# Nanobody substitutions against a KTSC domain-containing protein

Target, a KTSC domain-containing protein from unclassified Acidobacteriota: MNLPIQYEGFVISGASRVYNFVVPDIHQGIRQFSVNIPSESFRSTHLKFQDGPAISYERVKQELTGELPAHAQLQIGDQDIAEYLERHYPRKHR

Starting nanobody (VHH): QVQLVESGGGSVQAGGSLRLSCAASGVGLGIVAMGWFRQAPGKQREFVAAIFWGSGNTYYADSVKGRFTITRDNAKNTMYLQMDSLKPEDTAVYYCNALRRDSLNNRSSYWGQGTQVTVSS

Predicted structure:
Amino acid sequence: MNLPIQYEGFVISGASRVYNFVVPDIHQGIRQFSVNIPSESFRSTHLKFQDGPAISYERVKQELTGELPAHAQLQIGDQDIAEYLERHYPRKHR
Amino acid sequence: QVQLVESGGGSVQAGGSLRLSCAASGVGLGIVAMGWFRQAPGKQREFVAAIFWGSGNTYYADSVKGRFTITRDNAKNTMYLQMDSLKPEDTAVYYCNALRRDSLNNRSSYWGQGTQVTVSS
Repeated sequence: MNLPIQYEGFVISGASRVYNFVVPDIHQGIRQFSVNIPSESFRSTHLKFQDGPAISYERVKQELTGELPAHAQLQIGDQDIAEYLERHYPRKHR
Repeated sequence: QVQLVESGGGSVQAGGSLRLSCAASGVGLGIVAMGWFRQAPGKQREFVAAIFWGSGNTYYADSVKGRFTITRDNAKNTMYLQMDSLKPEDTAVYYCNALRRDSLNNRSSYWGQGTQVTVSS
């Protein structure tokens, strides 16, 4: 069964964009997951602002399928970005 | 320190309607989201619906989409679940859940005591 992962928007927090998601958990109740993307990542890589919600969603989904307990405060790093760009824009990176 | 009071449960025939309410009270409520979960006899608890308090965005389990509607009244810190086209499979104890933020921006989740919904064939 896929858990509903609902995007709630982002805020700018210091040098980062923080993408928020709401996820129900049958044991802990409603949880909020926050995915931090350093603002520099949008300047130093091919990651575009419009990619922010999607890469963040994939990171929350990855966390929910991993070892429990799932961590609610998540980070996007260079490897996450590289893997995302390869999956979604492979021809643009040649 | 945060109390959730559920109401509106009861018995109804299939095809009928019920409306659940959950009122939150306490010092420094700071509600981020509220929602409903349910547990039928012999089954695991499952998610039903949730509403994000700031945006008003709503989320539903697939089994209830189109039949249930969650709403909120921010002034009363109360969430409602309108349940239409009820089926025997909706029979369960319905639990209110609230995610709140305290003054230190820590988040914790609170459960109500539950309200019984029984849908007869």

The site comprised the target's strands around Gln6, Glu8, Val22, Pro24 and Gln28 to Gln32, with loop residues including Pro4 and Ile26. The binder initially packed against it through framework residues Phe37, Phe47 and Trp111, CDR2 residues Phe52 and Tyr59, and CDR3 residues Asn97 and Leu99. Binder Asn97 and Ser109 hydrogen-bonded to the backbone of target Ile30 and Gln28, respectively.

All structures and binding outcomes here were computed, with no affinity measurements behind them. Each variant was built on the reference, meaning the best design up to that point. Residues belong to the binder unless identified as the target's.

## Variant 1

Relative to the starting reference, p.Gly35Met + p.Asn57His + p.Leu99Ile was predicted to strongly disfavor complex formation. Leu99 had rested against target Ile30, which Gly35 only grazed, while Asn57 had no stable partner. The variant could not be placed reliably, so its contacts offered no explanation.

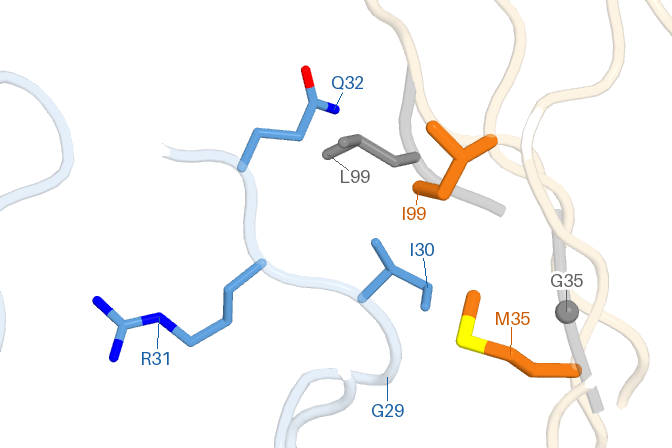
The p.Leu99Ile and p.Gly35Met substitutions near target Gly29 to Gln32, with old side chains gray, new ones orange and target residues blue. Throughout, dashed lines are the polar contacts of just the one model drawn; the description keeps to bonds found in a majority of the models.

## Variant 2

Here p.Ala50Ser + p.Ser55Glu + p.Ser109Phe sharply lowered predicted binding. Phenylalanine lacks the hydroxyl with which Ser109 could bond to the backbone of target Gln28, and serine made position 50 more polar beside target Ile30. Either might have mattered, but no dependable model of the complex emerged.

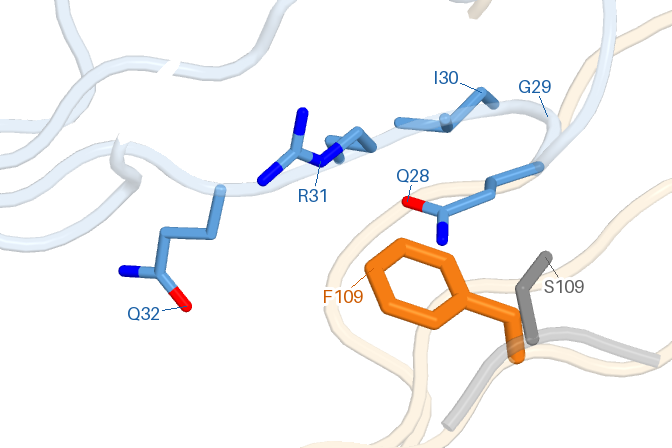
The p.Ser109Phe substitution beside target Gln28 to Gln32.

## Variant 3

The combination p.Gly35Thr + p.Arg107Asn + p.Ser109Asp made the nanobody a much worse binder in the prediction. Arg107 had lightly touched target Gln32, and the new arrangement was uncertain. Charged aspartate cannot donate a side-chain hydrogen bond, so it may have been a poor replacement for serine against the target's backbone.

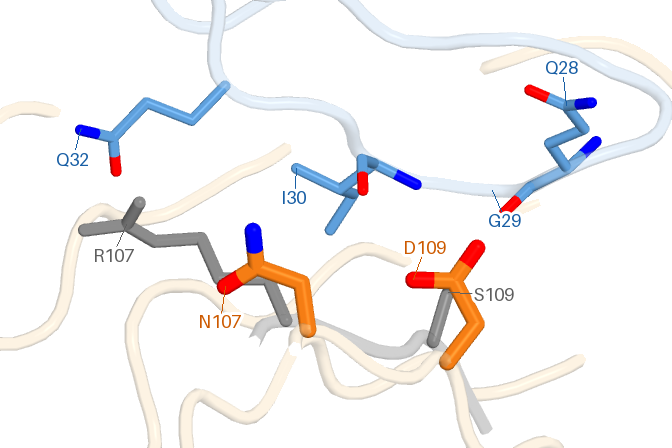
The p.Ser109Asp and p.Arg107Asn substitutions, overlaid on the earlier pose, near target Gln28, Gly29, Ile30 and Gln32.

## Variant 4

What p.Ser55Tyr + p.Leu99His produced was weaker predicted binding. Ser55 had made no lasting contact, whereas Leu99 had offered an aliphatic surface to target Ile30. A polar ring might have matched that neighbor less well, although there was no trustworthy pose to confirm it.

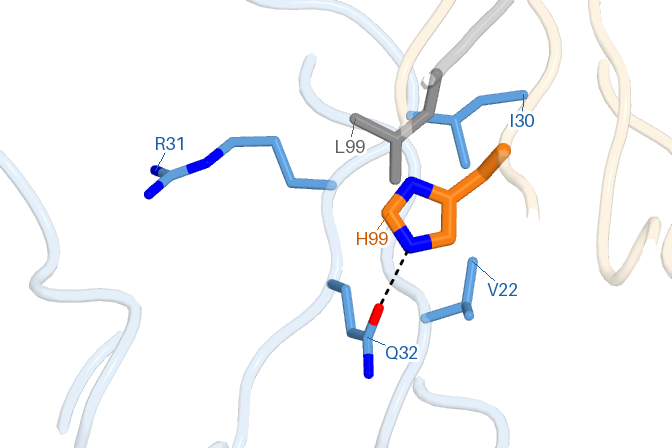
The p.Leu99His substitution near target Val22, Ile30, Arg31 and Gln32.

## Variant 5

After p.Ala50Val + p.Ser109Asn, the binder was predicted to bind much more tightly, and this variant became the reference. Asn109 kept the hydrogen bond to the backbone of target Gln28, added another at target Ile30, and packed against target Gly29 and Ile30. An amide can both donate and accept hydrogen bonds, which suits exposed strand backbone.

Val50 brushed target Pro4, Pro24 and Ile30, where alanine had reached only the last. Elsewhere, Phe47 gained target Leu3 and Asn57 bonded to target Gln6. The contributions of the two substitutions could not be separated.

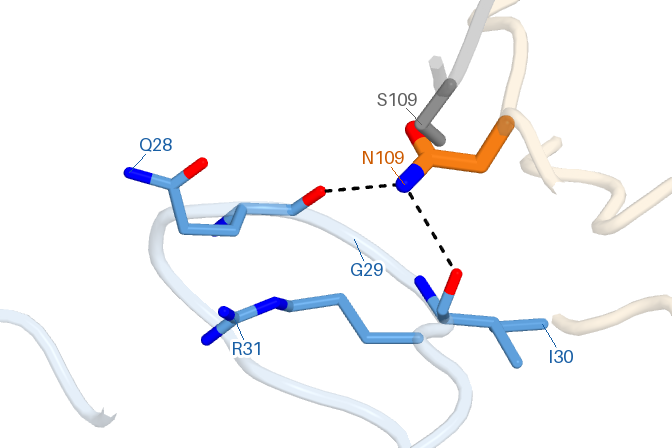
The p.Ser109Asn substitution alongside target Gln28 to Arg31.

## Variant 6

Relative to the reference, p.Tyr59Val + p.Asn97His + p.Arg107Thr seemed to leave modelled complex formation about the same, and was not kept. Val59 still met target Pro4, and His97 preserved the bond to the backbone of target Ile30. Thr107 stayed against target Gln32 but lost arginine's hydrogen bond. Retaining the main contacts may explain the tolerance.

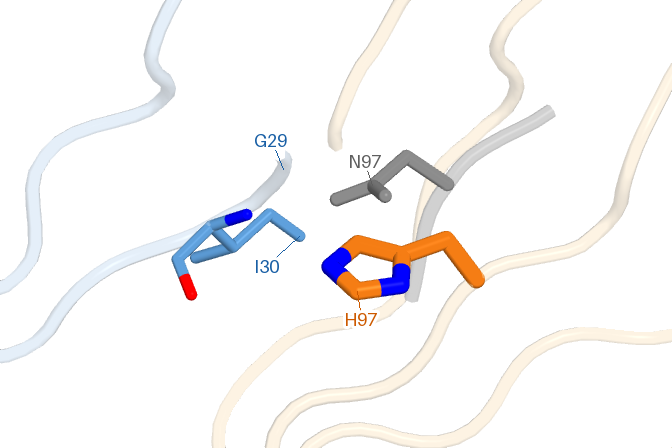
The p.Asn97His substitution beside target Gly29 and Ile30.

## Variant 7

Here p.Phe52Trp + p.Asn57Ser + p.Asn109Val greatly lowered computed binding. Trp52 exchanged contact with target Val22 for target Pro4, and Ser57 lost the bond to target Gln6. Val109, having no polar side-chain atoms, gave up asparagine's bonds to the target's backbone, plausibly loosening CDR3.

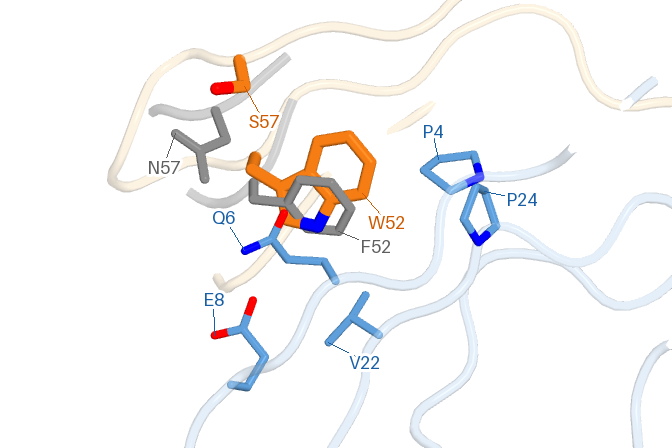
The p.Phe52Trp and p.Asn57Ser substitutions near target Pro4, Gln6, Glu8, Val22 and Pro24.

## Variant 8

The pair p.Gly35Gln + p.Asn57Leu made no appreciable difference to predicted binding, and the reference stood. Gln35 bonded to the backbone of target Asp25 and leaned on target Ile30, while Leu57 gave up the bond to target Gln6. Gain and loss may have cancelled, or both may have been minor.

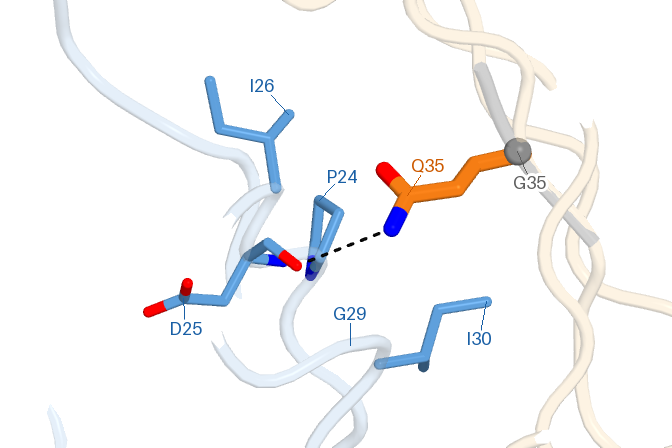
The p.Gly35Gln substitution near target Pro24, Asp25, Ile26, Gly29 and Ile30.

## Variant 9

What p.Asn57His + p.Asn109Tyr produced in the model was weaker binding. His57 scarcely reached target Gln6. Tyr109 lay against target Ile30 and Arg31 and bonded to the backbone of target Gln32. That bond, farther along the strand, apparently did not make up for those lost.

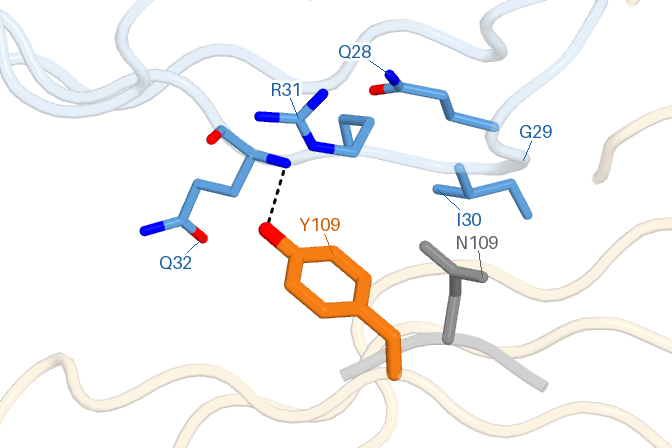
The p.Asn109Tyr substitution alongside target Gln28 to Gln32.

## Variant 10

After p.Ala33Pro + p.Tyr59Trp + p.Asn109Met, the binder was expected to bind far more loosely. Pro33 added contact with target Val22, and Trp59 stayed on target Pro4. Met109 touched target Gly29 but made no hydrogen bonds, again suggesting that packing could not replace the amide.

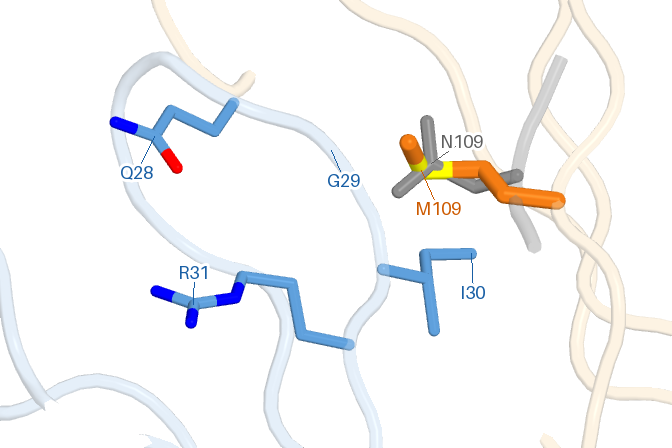
The p.Asn109Met substitution beside target Gln28 to Arg31.

## Variant 11

Relative to the reference, p.Met34Phe + p.Phe52Lys + p.Leu99Phe was computed to heavily disfavor complex formation. Position 34 remained marginal to the interface, Lys52 formed a salt bridge with target Glu8, and Phe99 traded target Val22 for target Gln32. Phe47 lost target Leu3 and Pro4, and Asn57 its bond to target Gln6. The new charge pair seemingly could not offset this disruption.

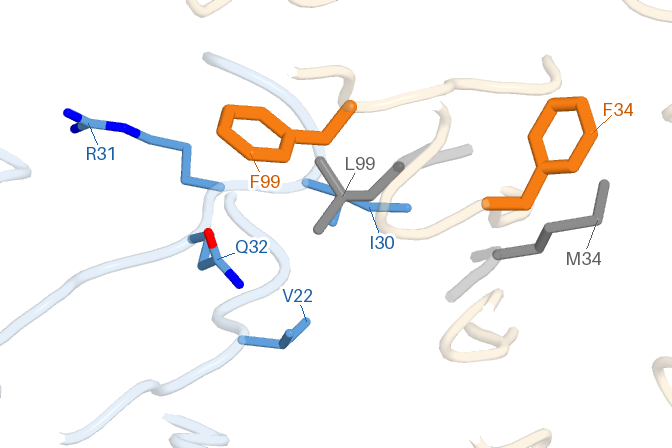
The p.Leu99Phe and p.Met34Phe substitutions near target Val22 and Ile30 to Gln32.

## Variant 12

Here p.Gly54Ser + p.Ser55Asp + p.Arg107Tyr raised predicted binding, and all three entered the reference. Two previously unengaged CDR2 positions gained hydrogen bonds, Ser54 to target Glu8 and Asp55 to target Gln6. Both pairings were complementary: a hydroxyl can donate to a carboxylate, and a carboxylate can accept from an amide. Tyr107 packed against target Gln32 without arginine's hydrogen bond, and Leu99 also reached that residue. The CDR2 bonds were a plausible, though not isolated, source of the gain.

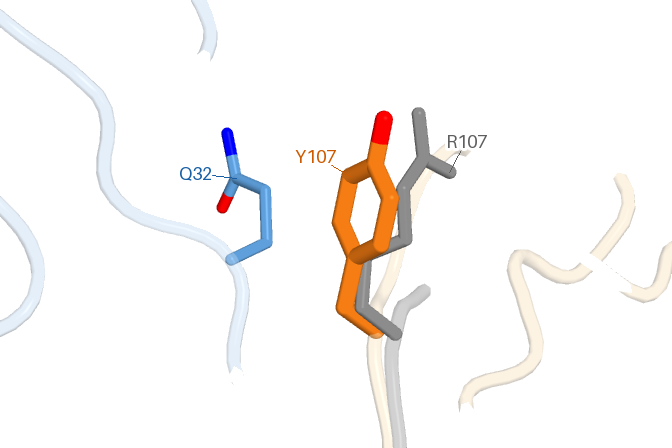
The p.Arg107Tyr substitution beside target Gln32.

## Variant 13

The combination p.Phe52Tyr + p.Leu99Trp + p.Asn109Leu made predicted binding much worse. No reliable pose was obtained. Phe52 and Leu99 had both contacted target Val22, so enlarging them may have disturbed that fit, while the Leu109 side chain could not hydrogen-bond to the target's backbone.

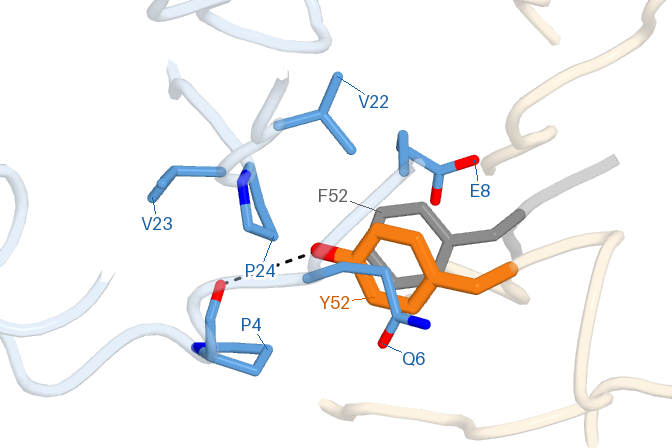
The p.Phe52Tyr substitution near target Pro4, Gln6, Glu8 and Val22 to Pro24.

## Variant 14

What p.Val50Ala + p.Phe52Met + p.Asn109Ser produced was weaker computed binding. Ala50 and Met52 both packed against target Pro24, and the framework gained backbone hydrogen bonds to target Ile26 and His27. Ser109, however, only skimmed target Ile30, and the loss of asparagine's bonds may have outweighed those additions.

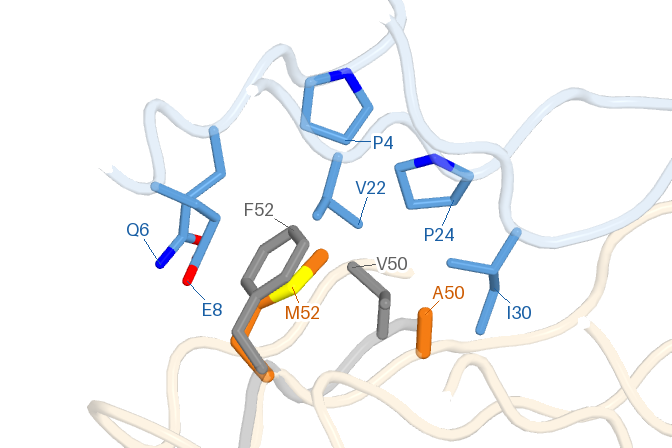
The p.Phe52Met and p.Val50Ala substitutions near target Pro4, Gln6, Glu8, Val22, Pro24 and Ile30.

## Variant 15

After p.Phe52Trp + p.Tyr59Asp, the binder was predicted to bind more loosely. Trp52 retained target Gln6 and Val22 and added target Pro4, which Asp59 also touched, as tyrosine had. The contacts did not explain the decline, although placing a charge against proline's nonpolar ring could have been costly.

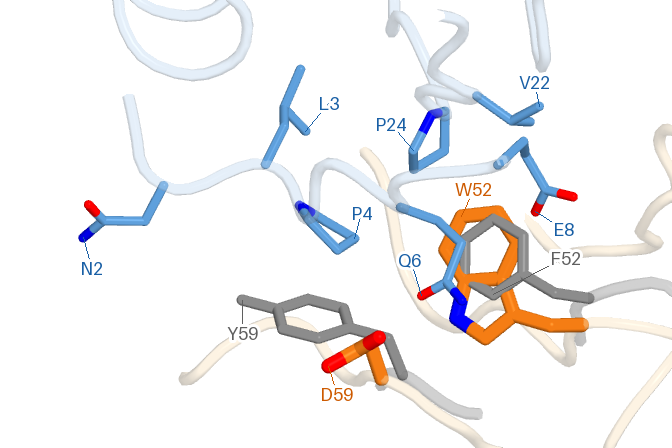
The p.Phe52Trp and p.Tyr59Asp substitutions near target Asn2 to Pro4, Gln6, Glu8, Val22 and Pro24.

## Variant 16

Relative to the reference, p.Val50Ala + p.Phe52Met + p.Asp55Ser seemed to strongly disfavor complex formation in the model. Ala50 settled on target Ile30, and Met52 shifted from target Gln6 to target Glu8. Ser55 lost the bond to target Gln6, and the unchanged Ser54 lost its bond to target Glu8, suggesting that CDR2's polar contacts depended on how the whole loop sat.

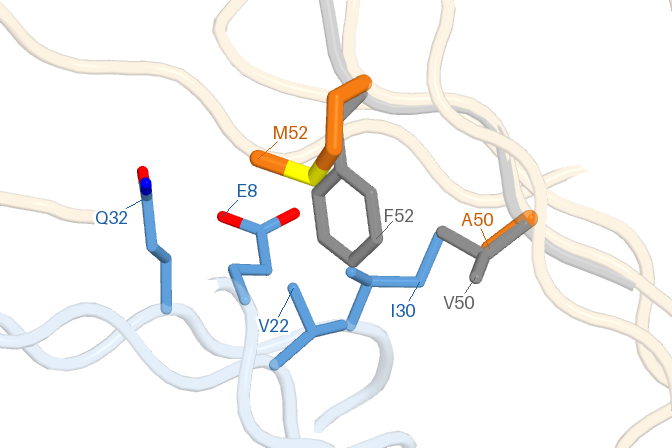
The p.Phe52Met and p.Val50Ala substitutions, with the old binder overlaid on the new pose, near target Glu8, Val22, Ile30 and Gln32.

## Variant 17

Here p.Val50Ala + p.Ser54Gly + p.Ser108Asn steeply lowered predicted binding. Gly54 lacked the hydroxyl that had engaged target Glu8, Ala50 rested on target Pro24, and position 108 stayed unengaged. Asn109 also lost its bond to target Gln28. As in both earlier returns to Ala50, Phe47 lost target Leu3, hinting that valine helped seat the framework.

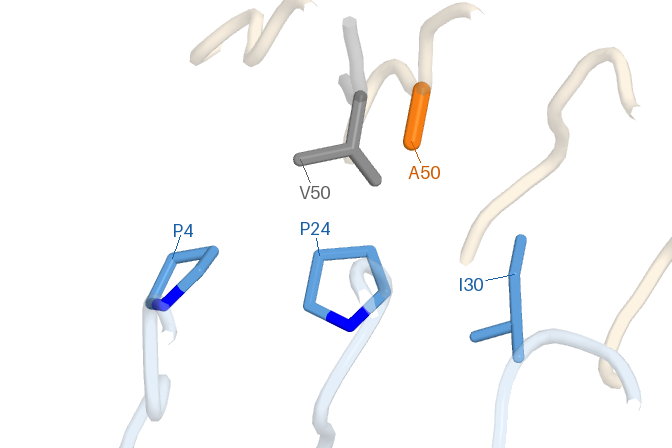
The p.Val50Ala substitution near target Pro4, Pro24 and Ile30.

## Variant 18

The combination p.Arg100Phe + p.Asn105Gly + p.Ser108Asp made the nanobody a better predicted binder and was carried forward. None of these CDR3 positions held a steady target contact before or after, so direct contacts did not explain the gain. Asn109 picked up packing against target Ile30, possibly through a change in loop shape.

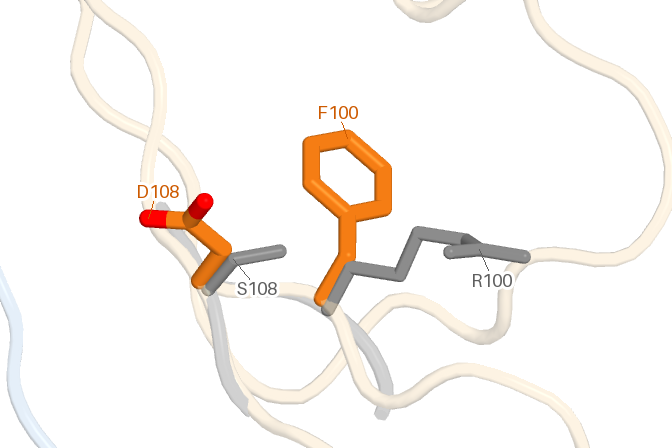
The p.Arg100Phe and p.Ser108Asp substitutions, with no target residue close enough to be drawn.

## Final design

Variant 18 was the best overall, with far better predicted binding than the start. It carried p.Ala50Val + p.Gly54Ser + p.Ser55Asp + p.Arg100Phe + p.Asn105Gly + p.Arg107Tyr + p.Ser108Asp + p.Ser109Asn, and its interface was modelled with confidence.

Final sequence: QVQLVESGGGSVQAGGSLRLSCAASGVGLGIVAMGWFRQAPGKQREFVAVIFWSDGNTYYADSVKGRFTITRDNAKNTMYLQMDSLKPEDTAVYYCNALFRDSLGNYDNYWGQGTQVTVSS

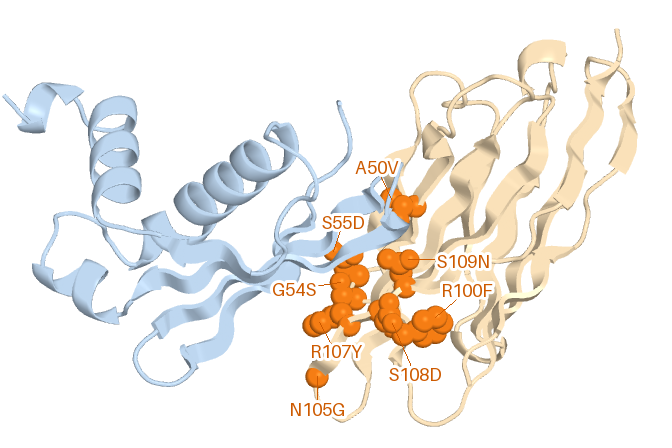
The final complex, with the target pale blue, the binder pale orange and side chains that differ from the start as orange spheres.

## What the predictions favored

The predictions favored a binder that held the target's strand from Gln28 to Gln32 by both backbone and side chains. Asn109 and Asn97 supplied the hydrogen bonds, with histidine apparently tolerated at 97. Leu99 provided aliphatic packing across target Val22 and Ile30 to Gln32, and Tyr107 lay against target Gln32. The framework aromatics Phe37, Phe47 and Trp111 covered neighboring surface but were never varied.

In CDR2, the favored arrangement was a small branched hydrophobe at 50, phenylalanine at 52, a hydroxyl at 54 for target Glu8 and a short carboxylate at 55 for target Gln6. Either tyrosine or valine at 59 could cover target Pro4. CDR3 residues outside the interface also appeared to matter.

The predictions argued against replacing Asn109, Leu99 or Phe52, or returning Val50 to alanine. Every variant that did so fared worse, even when it gained a salt bridge or extra packing. Because substitutions always came in groups, these preferences remained inferences from recurring patterns.